# Nanobody mutations against an Hsp90 activator-like protein

The target is the Activator of Hsp90 ATPase homologue 1/2-like C-terminal domain-containing protein from Flavobacteriales.

Target sequence: MHEIVLVQQRVNAPAEKVWKAITDKAQMKEWYFDIPDFDLEVHHEFNFYESGEERKFHHHGEILEIIPNEKLKHTWSYPEFSKEKSIVKWKLQENEGGTLVTLTHKGLENFDHLGKDFQKGNFIQGWNEIIGKSLKNFVEN

Starting nanobody, numbered sequentially along its chain: QLQLVESGGGLVQAGGSMRLSCAASRNIVNFEVGWHRQAPGKQRELVAKIYETETDYADSVKGRFTISRDNTKNTVYLQMNSLKVEDTAVYYCAAELRGMMKQYWGQGTQVTVSS

Every structure and effect on binding here comes from computation, not experiment.

## CDR3 and CDR1

How do G99Q and K102M affect the binder, where G99 lies lightly against the target and K102 packs against target Y32 and F33? The variant is predicted to underperform the start, which remains the working design. It cannot be placed reliably, but glutamine may crowd position 99, and methionine cannot keep lysine's hydrogen bond to the target's Y32 backbone.

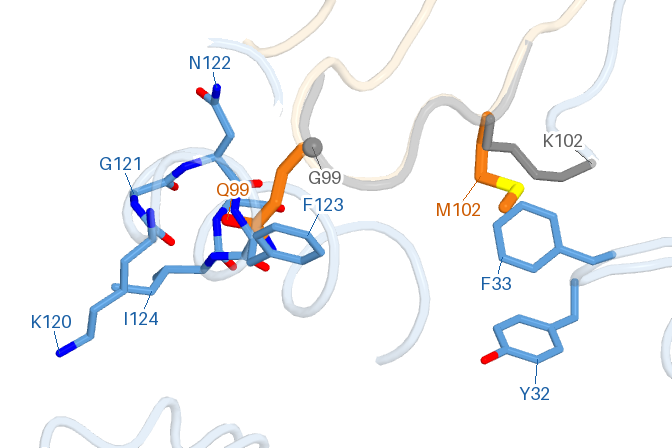
G99Q and K102M on the earlier pose near target Y32, F33 and F123, with old side chains gray, new ones orange and target residues blue. These views use one predicted model apiece and draw its polar contacts as dashes; only those that persist from model to model count as bonds in the text.

Gain, loss or no change from L97K and Q103T, replacing a leucine against target E129 and I130 and a glutamine against target S51? A predicted loss, with no dependable pose. Lysine may suit the nonpolar I130 poorly, though either mutation could be responsible.

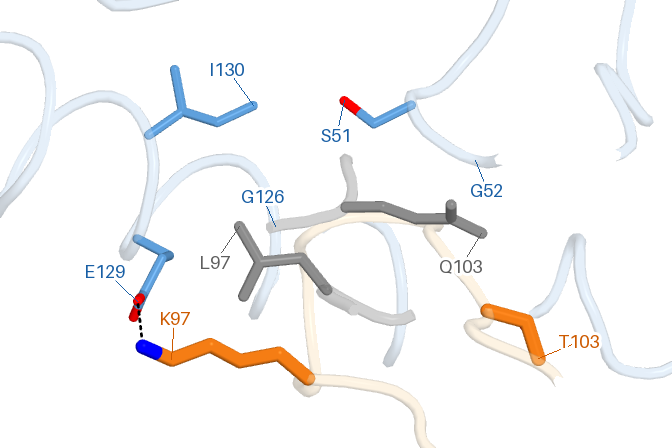
L97K and Q103T with target S51, E129 and I130.

F31 and L97 both lean on target E129, while G99 grazes target F123. True or false: F31Y, L97N and G99K together weaken binding? True, it is predicted to weaken. The new contacts are uncertain; added polarity and extra bulk are both plausible causes.

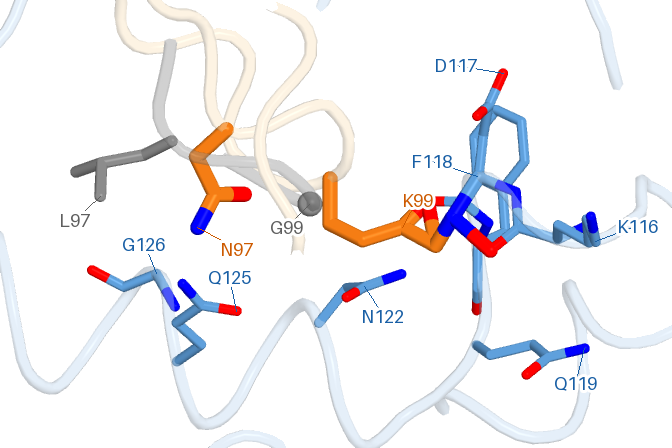
G99K and L97N with target D117, N122 and G126.

R26 forms a salt bridge with target E129, N30 skims target Q125, and Q103 meets target S51. With R26H, N30H and Q103Y, is the complex more or less stable? More stable, by prediction, and this becomes the working design. H26 hydrogen-bonds to E129, H30 replaces binder Y51 as Q125's hydrogen-bond partner, and Y103 covers target E50 and S51. Broader packing may help, as may removing arginine's charge from beside target K133.

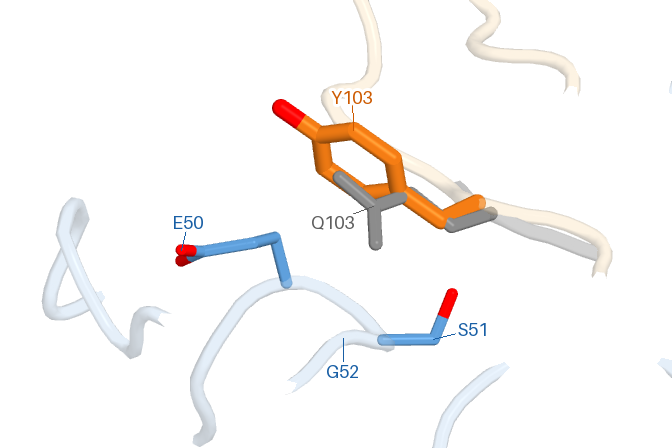
Q103Y with target E50, S51 and G52.

Do H30N, F31K and M100N rate as gain, loss or neutral, when H30 meets target Q125, F31 meets target E129, and M100 nestles among target F33, W76, F123, W127 and I130? A large predicted loss. No reliable pose emerges, but a short, polar asparagine probably suits that aromatic pocket badly, and the CDR1 mutations may add to the cost.

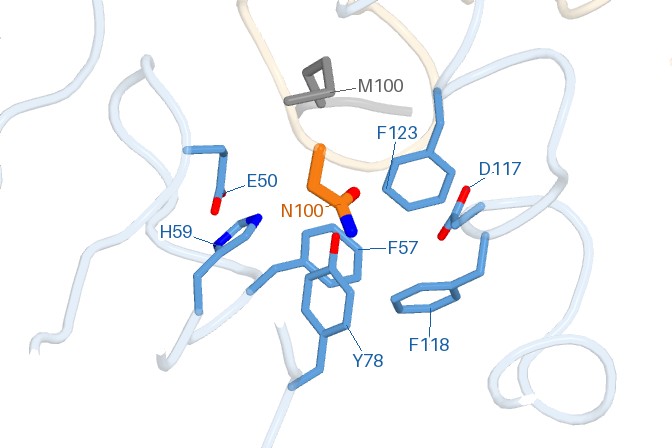
M100N with target H59, Y78 and F123.

## The aromatic pocket and its rim

Is binding better after Y51S and G99A, which replace two residues that only brush target N122? Yes, it is predicted to be far better, and both join the working design. S51 of the binder makes no lasting contact, while A99 rests against target N122 and F123. The backbones of A99 and M100 now hydrogen-bond to target Y78 and H59, respectively. CDR3 seems better seated, whether through the added methyl group or the removal of a bulky tyrosine.

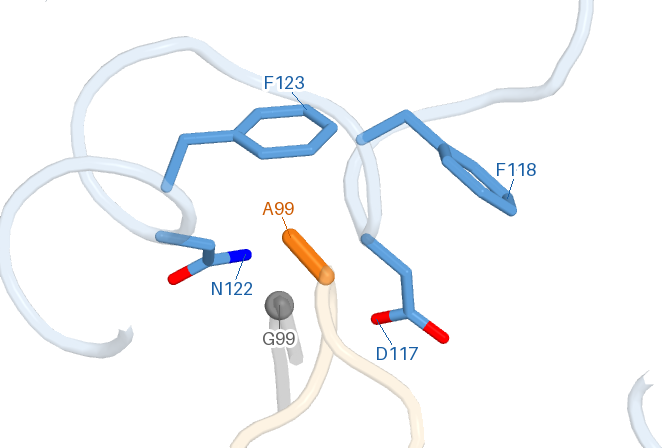
G99A with target D117, N122 and F123.

How does M100L affect the binder, given that methionine lies against target W76, F123, G126, W127 and I130? The variant is predicted to outperform the working design, and replaces it. Leucine touches the same residues, and binder Y103 gains a backbone hydrogen bond to target E50. The pocket contacts do not explain the gain, though a less flexible side chain may cost less to hold in place.

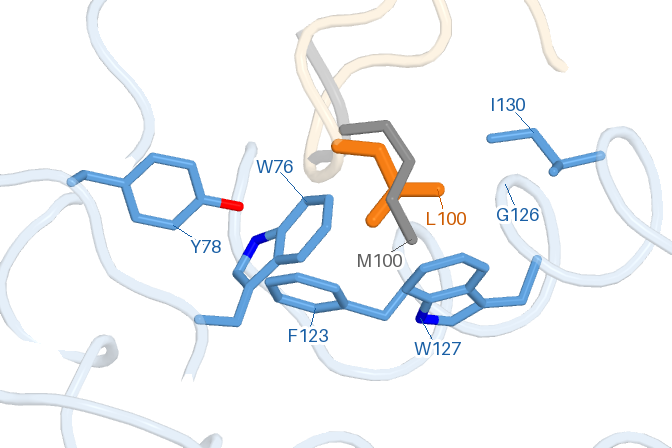
M100L with target W76, F123 and W127.

Gain, loss or no change from M101R and K102I, when M101 lies against target F57, Y78, F81 and F118, and K102 bonds to target E50 and the Y32 backbone? A large computed loss. R101 forms a salt bridge with target D117, and I102 touches target F33 and I130. These apparently cannot repay the reduced aromatic packing and the loss of lysine's polar bonds.

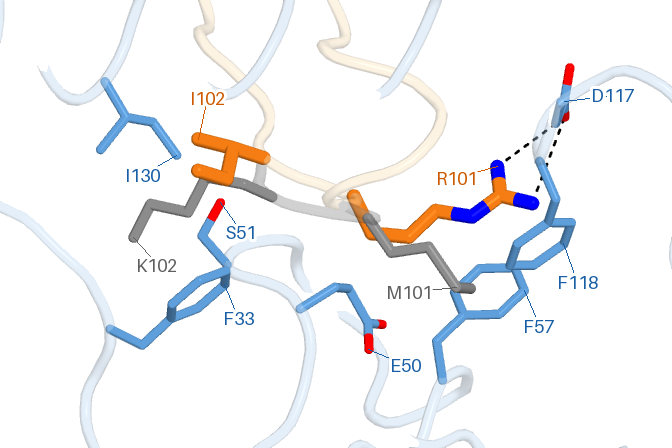
M101R and K102I with target F33, E50, F57 and D117.

## CDR2 and the target's loops

True or false: E54D, shortening the binder's salt-bridge partner for target K116, weakens binding? False; predicted binding hardly shifts, and the working design keeps E54. Aspartate scarcely reaches K116, while binder A99 gains a backbone hydrogen bond with target D117. Either the bridge is worth little or the new bond offsets it.

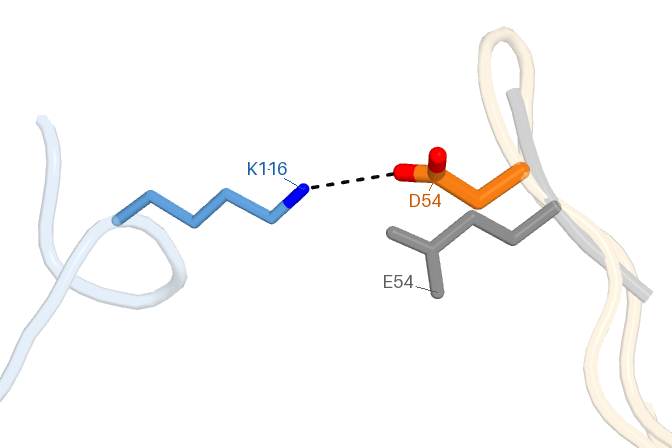
E54D with target K116.

E54 pairs with target K116, R98 contacts target D117 and N122, and L100 occupies the aromatic pocket. Would E54Y, R98Y and L100I make the complex more or less stable? Far less stable, as modelled, with no trustworthy pose. Isoleucine branches nearer the backbone and may fit differently, while R98Y removes a positive charge beside the acidic D117.

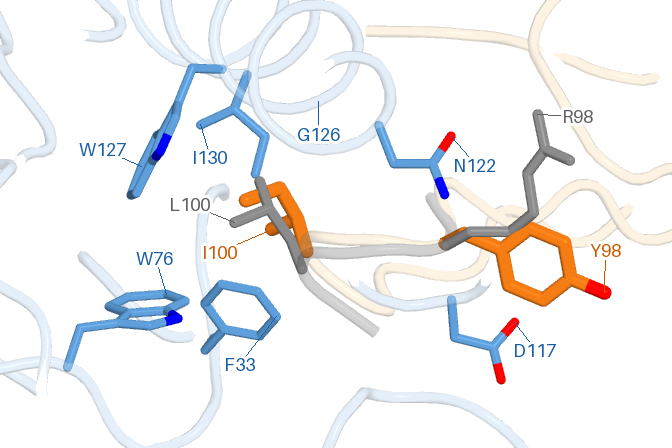
L100I and R98Y with target W76, D117 and W127.

Are K49L, Y103L and Y104A a gain, a loss or neutral, given that K49 pairs with target E53, Y103 covers target S51, G52 and F57, and Y104 skims target I130? A large predicted loss. The new contacts are unresolved, but giving up a salt bridge and two rings at once probably removes too much support.

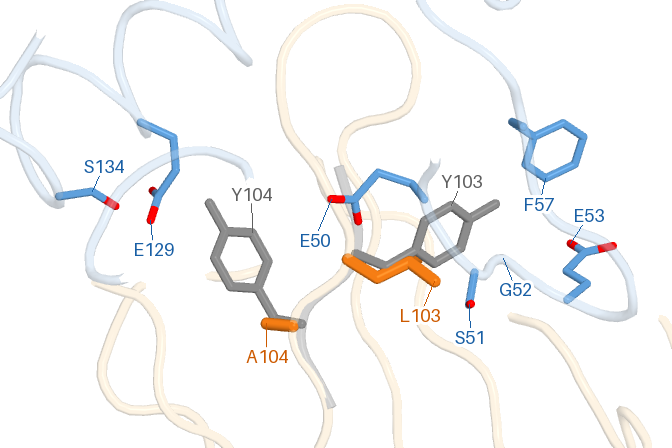
Y103L and Y104A on the earlier pose, with target S51, F57 and E129.

Is binding better after Y103N alone, which takes the ring away from target S51, G52 and F57? No, it is predicted to be worse. Asparagine hydrogen-bonds to target E50 but loses the packing. Binder M101 also leaves target Y78 and F81, and K102 loses its salt bridge, suggesting that the ring helps position its neighbours.

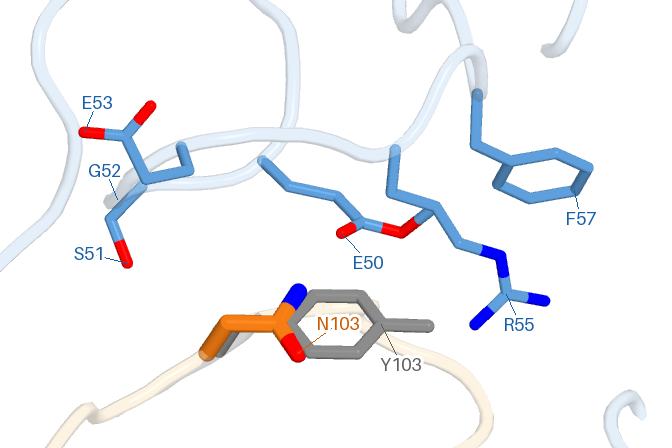
Y103N with target E50, S51 and F57.

How do E54K, K102N and Y103D affect the binder, where E54 pairs with target K116 and both K102 and Y103 bond to target E50? The variant is expected to fall far below the working design. Its placement is uncertain, but the mutations could put like charges beside both K116 and E50.

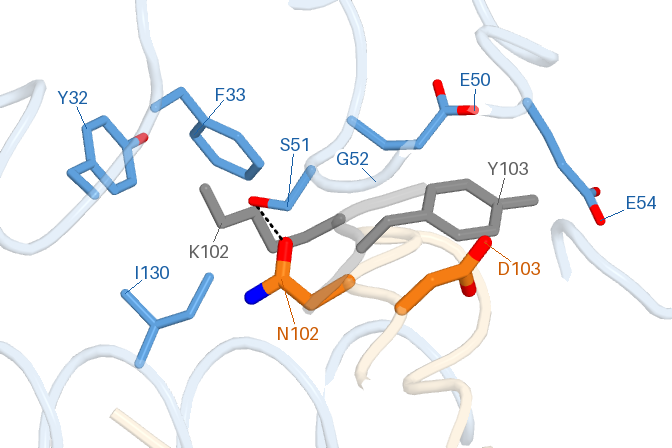
Y103D and K102N with target Y32, F33 and E50.

## Along the target's helix

Gain, loss or no change from A99F, where alanine sits against target N122 and F123? A large predicted loss, with no convincing pose. This round isolates position 99, and the likeliest reading is that a ring has no room there. That also fits the earlier glutamine and lysine variants.

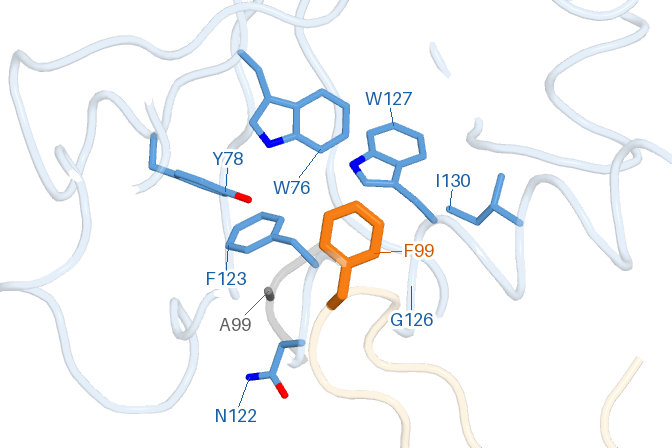
A99F with target Y78, N122 and F123.

F31 touches target E129, L100 target W76 and W127, and Y103 target F57. True or false: F31M, L100K and Y103T weaken binding? True, and the predicted drop is large. No binding mode is settled, but burying a charge in the nonpolar pocket is a likely cost, alongside losing two rings.

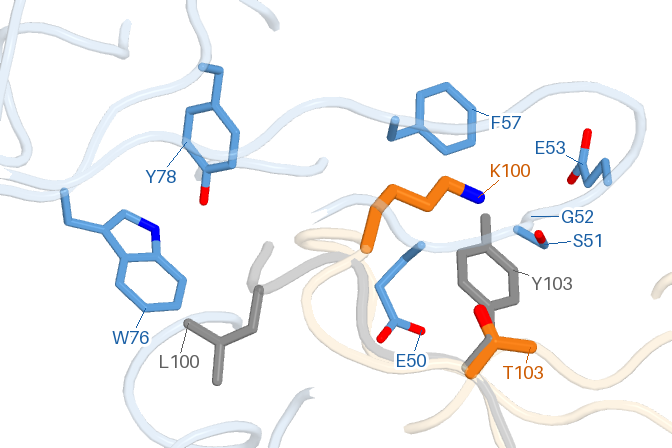
L100K and Y103T on the earlier pose, with target E50, F57 and W76.

With F31L and Y104F, replacing one ring against target E129 and another that only grazes it, is the complex more or less stable? Far less stable in the prediction, and without a reliable pose. The modest original contacts do not explain so large an effect; these residues may help shape the binder's own loops.

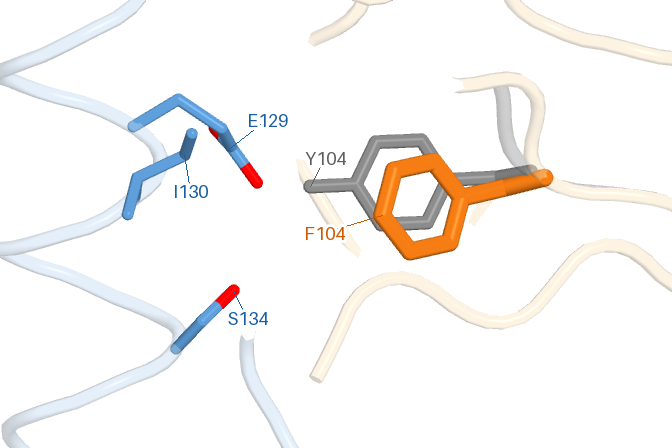
Y104F on the earlier pose, with target E129, I130 and S134.

Do H26R, E96V and A99G rate as gain, loss or neutral, when H26 hydrogen-bonds to target E129, E96 lies near target E53, and A99 touches target N122 and F123? A predicted gain, and all three enter the working design. R26 forms a salt bridge with E129, V96 has no persistent contact, and G99's backbone bonds to target Y78 and D117. Relieving repulsion between the two glutamates may help, though no mutation can be credited separately.

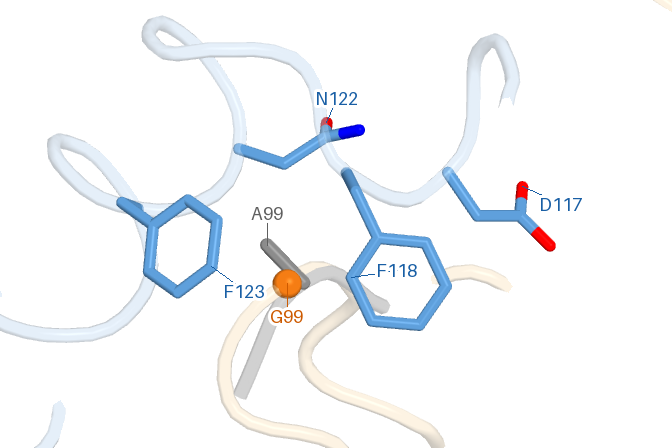
A99G with target D117, N122 and F123.

## Around target F57

Is binding better after M101R and Y103F, where M101 lies against target F57, D117 and F118, and Y103 against target E50 and F57? No, it is computed to be worse. R101 forms salt bridges with E50 and D117, but both new residues lose F57, and binder G99 loses its bond to target Y78. As in the other M101R round, new charge pairs seem a poor trade for nonpolar packing, though arginine is never tested alone.

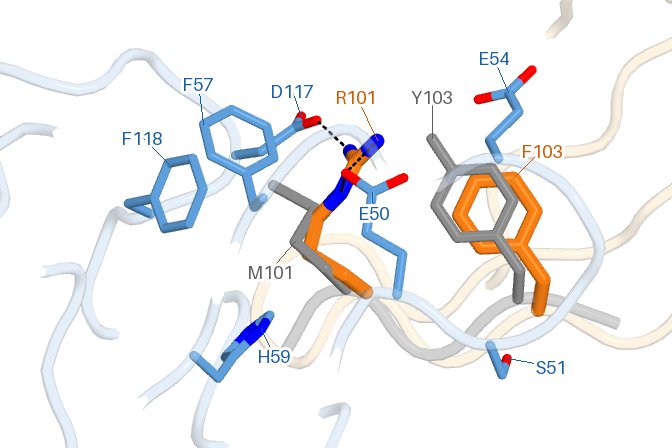
M101R and Y103F with target E50, F57 and D117.

## The whole interface

The best design carries N30H, Y51S, E96V, M100L and Q103Y, with R26 and G99 back as they began. It is predicted to bind far better than the start, through a confidently modelled interface.

Final sequence: QLQLVESGGGLVQAGGSMRLSCAASRNIVHFEVGWHRQAPGKQRELVAKISETETDYADSVKGRFTISRDNTKNTVYLQMNSLKVEDTAVYYCAAVLRGLMKYYWGQGTQVTVSS

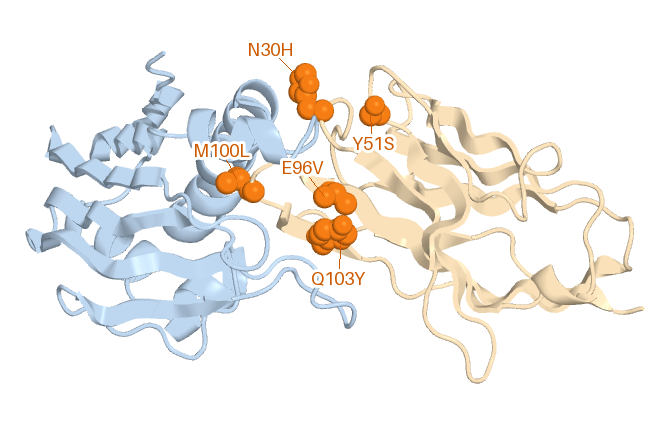
The final complex, with the target pale blue, the binder pale orange and side chains that differ from the start as orange spheres.

What does this target want from a binder? The predictions favor an interface carried by CDR3. They prefer glycine or alanine at 99, leucine at 100 among target W76, F123 and W127, and methionine at 101 against target F57 and F118. K102 reaches the target's Y32 backbone, and Y103 lies over target E50 and F57.

Around this core, and on evidence from combined mutations, they favor nonpolar F31 and L97 along the helix, with R26, H30 and R98 facing target E129, Q125 and D117, respectively. They disfavor bulk at 99 and losing the ring at 103. Less directly, they argue against polar or charged residues at 100, arginine at 101, an acid at 96, and replacing K102 or Y104.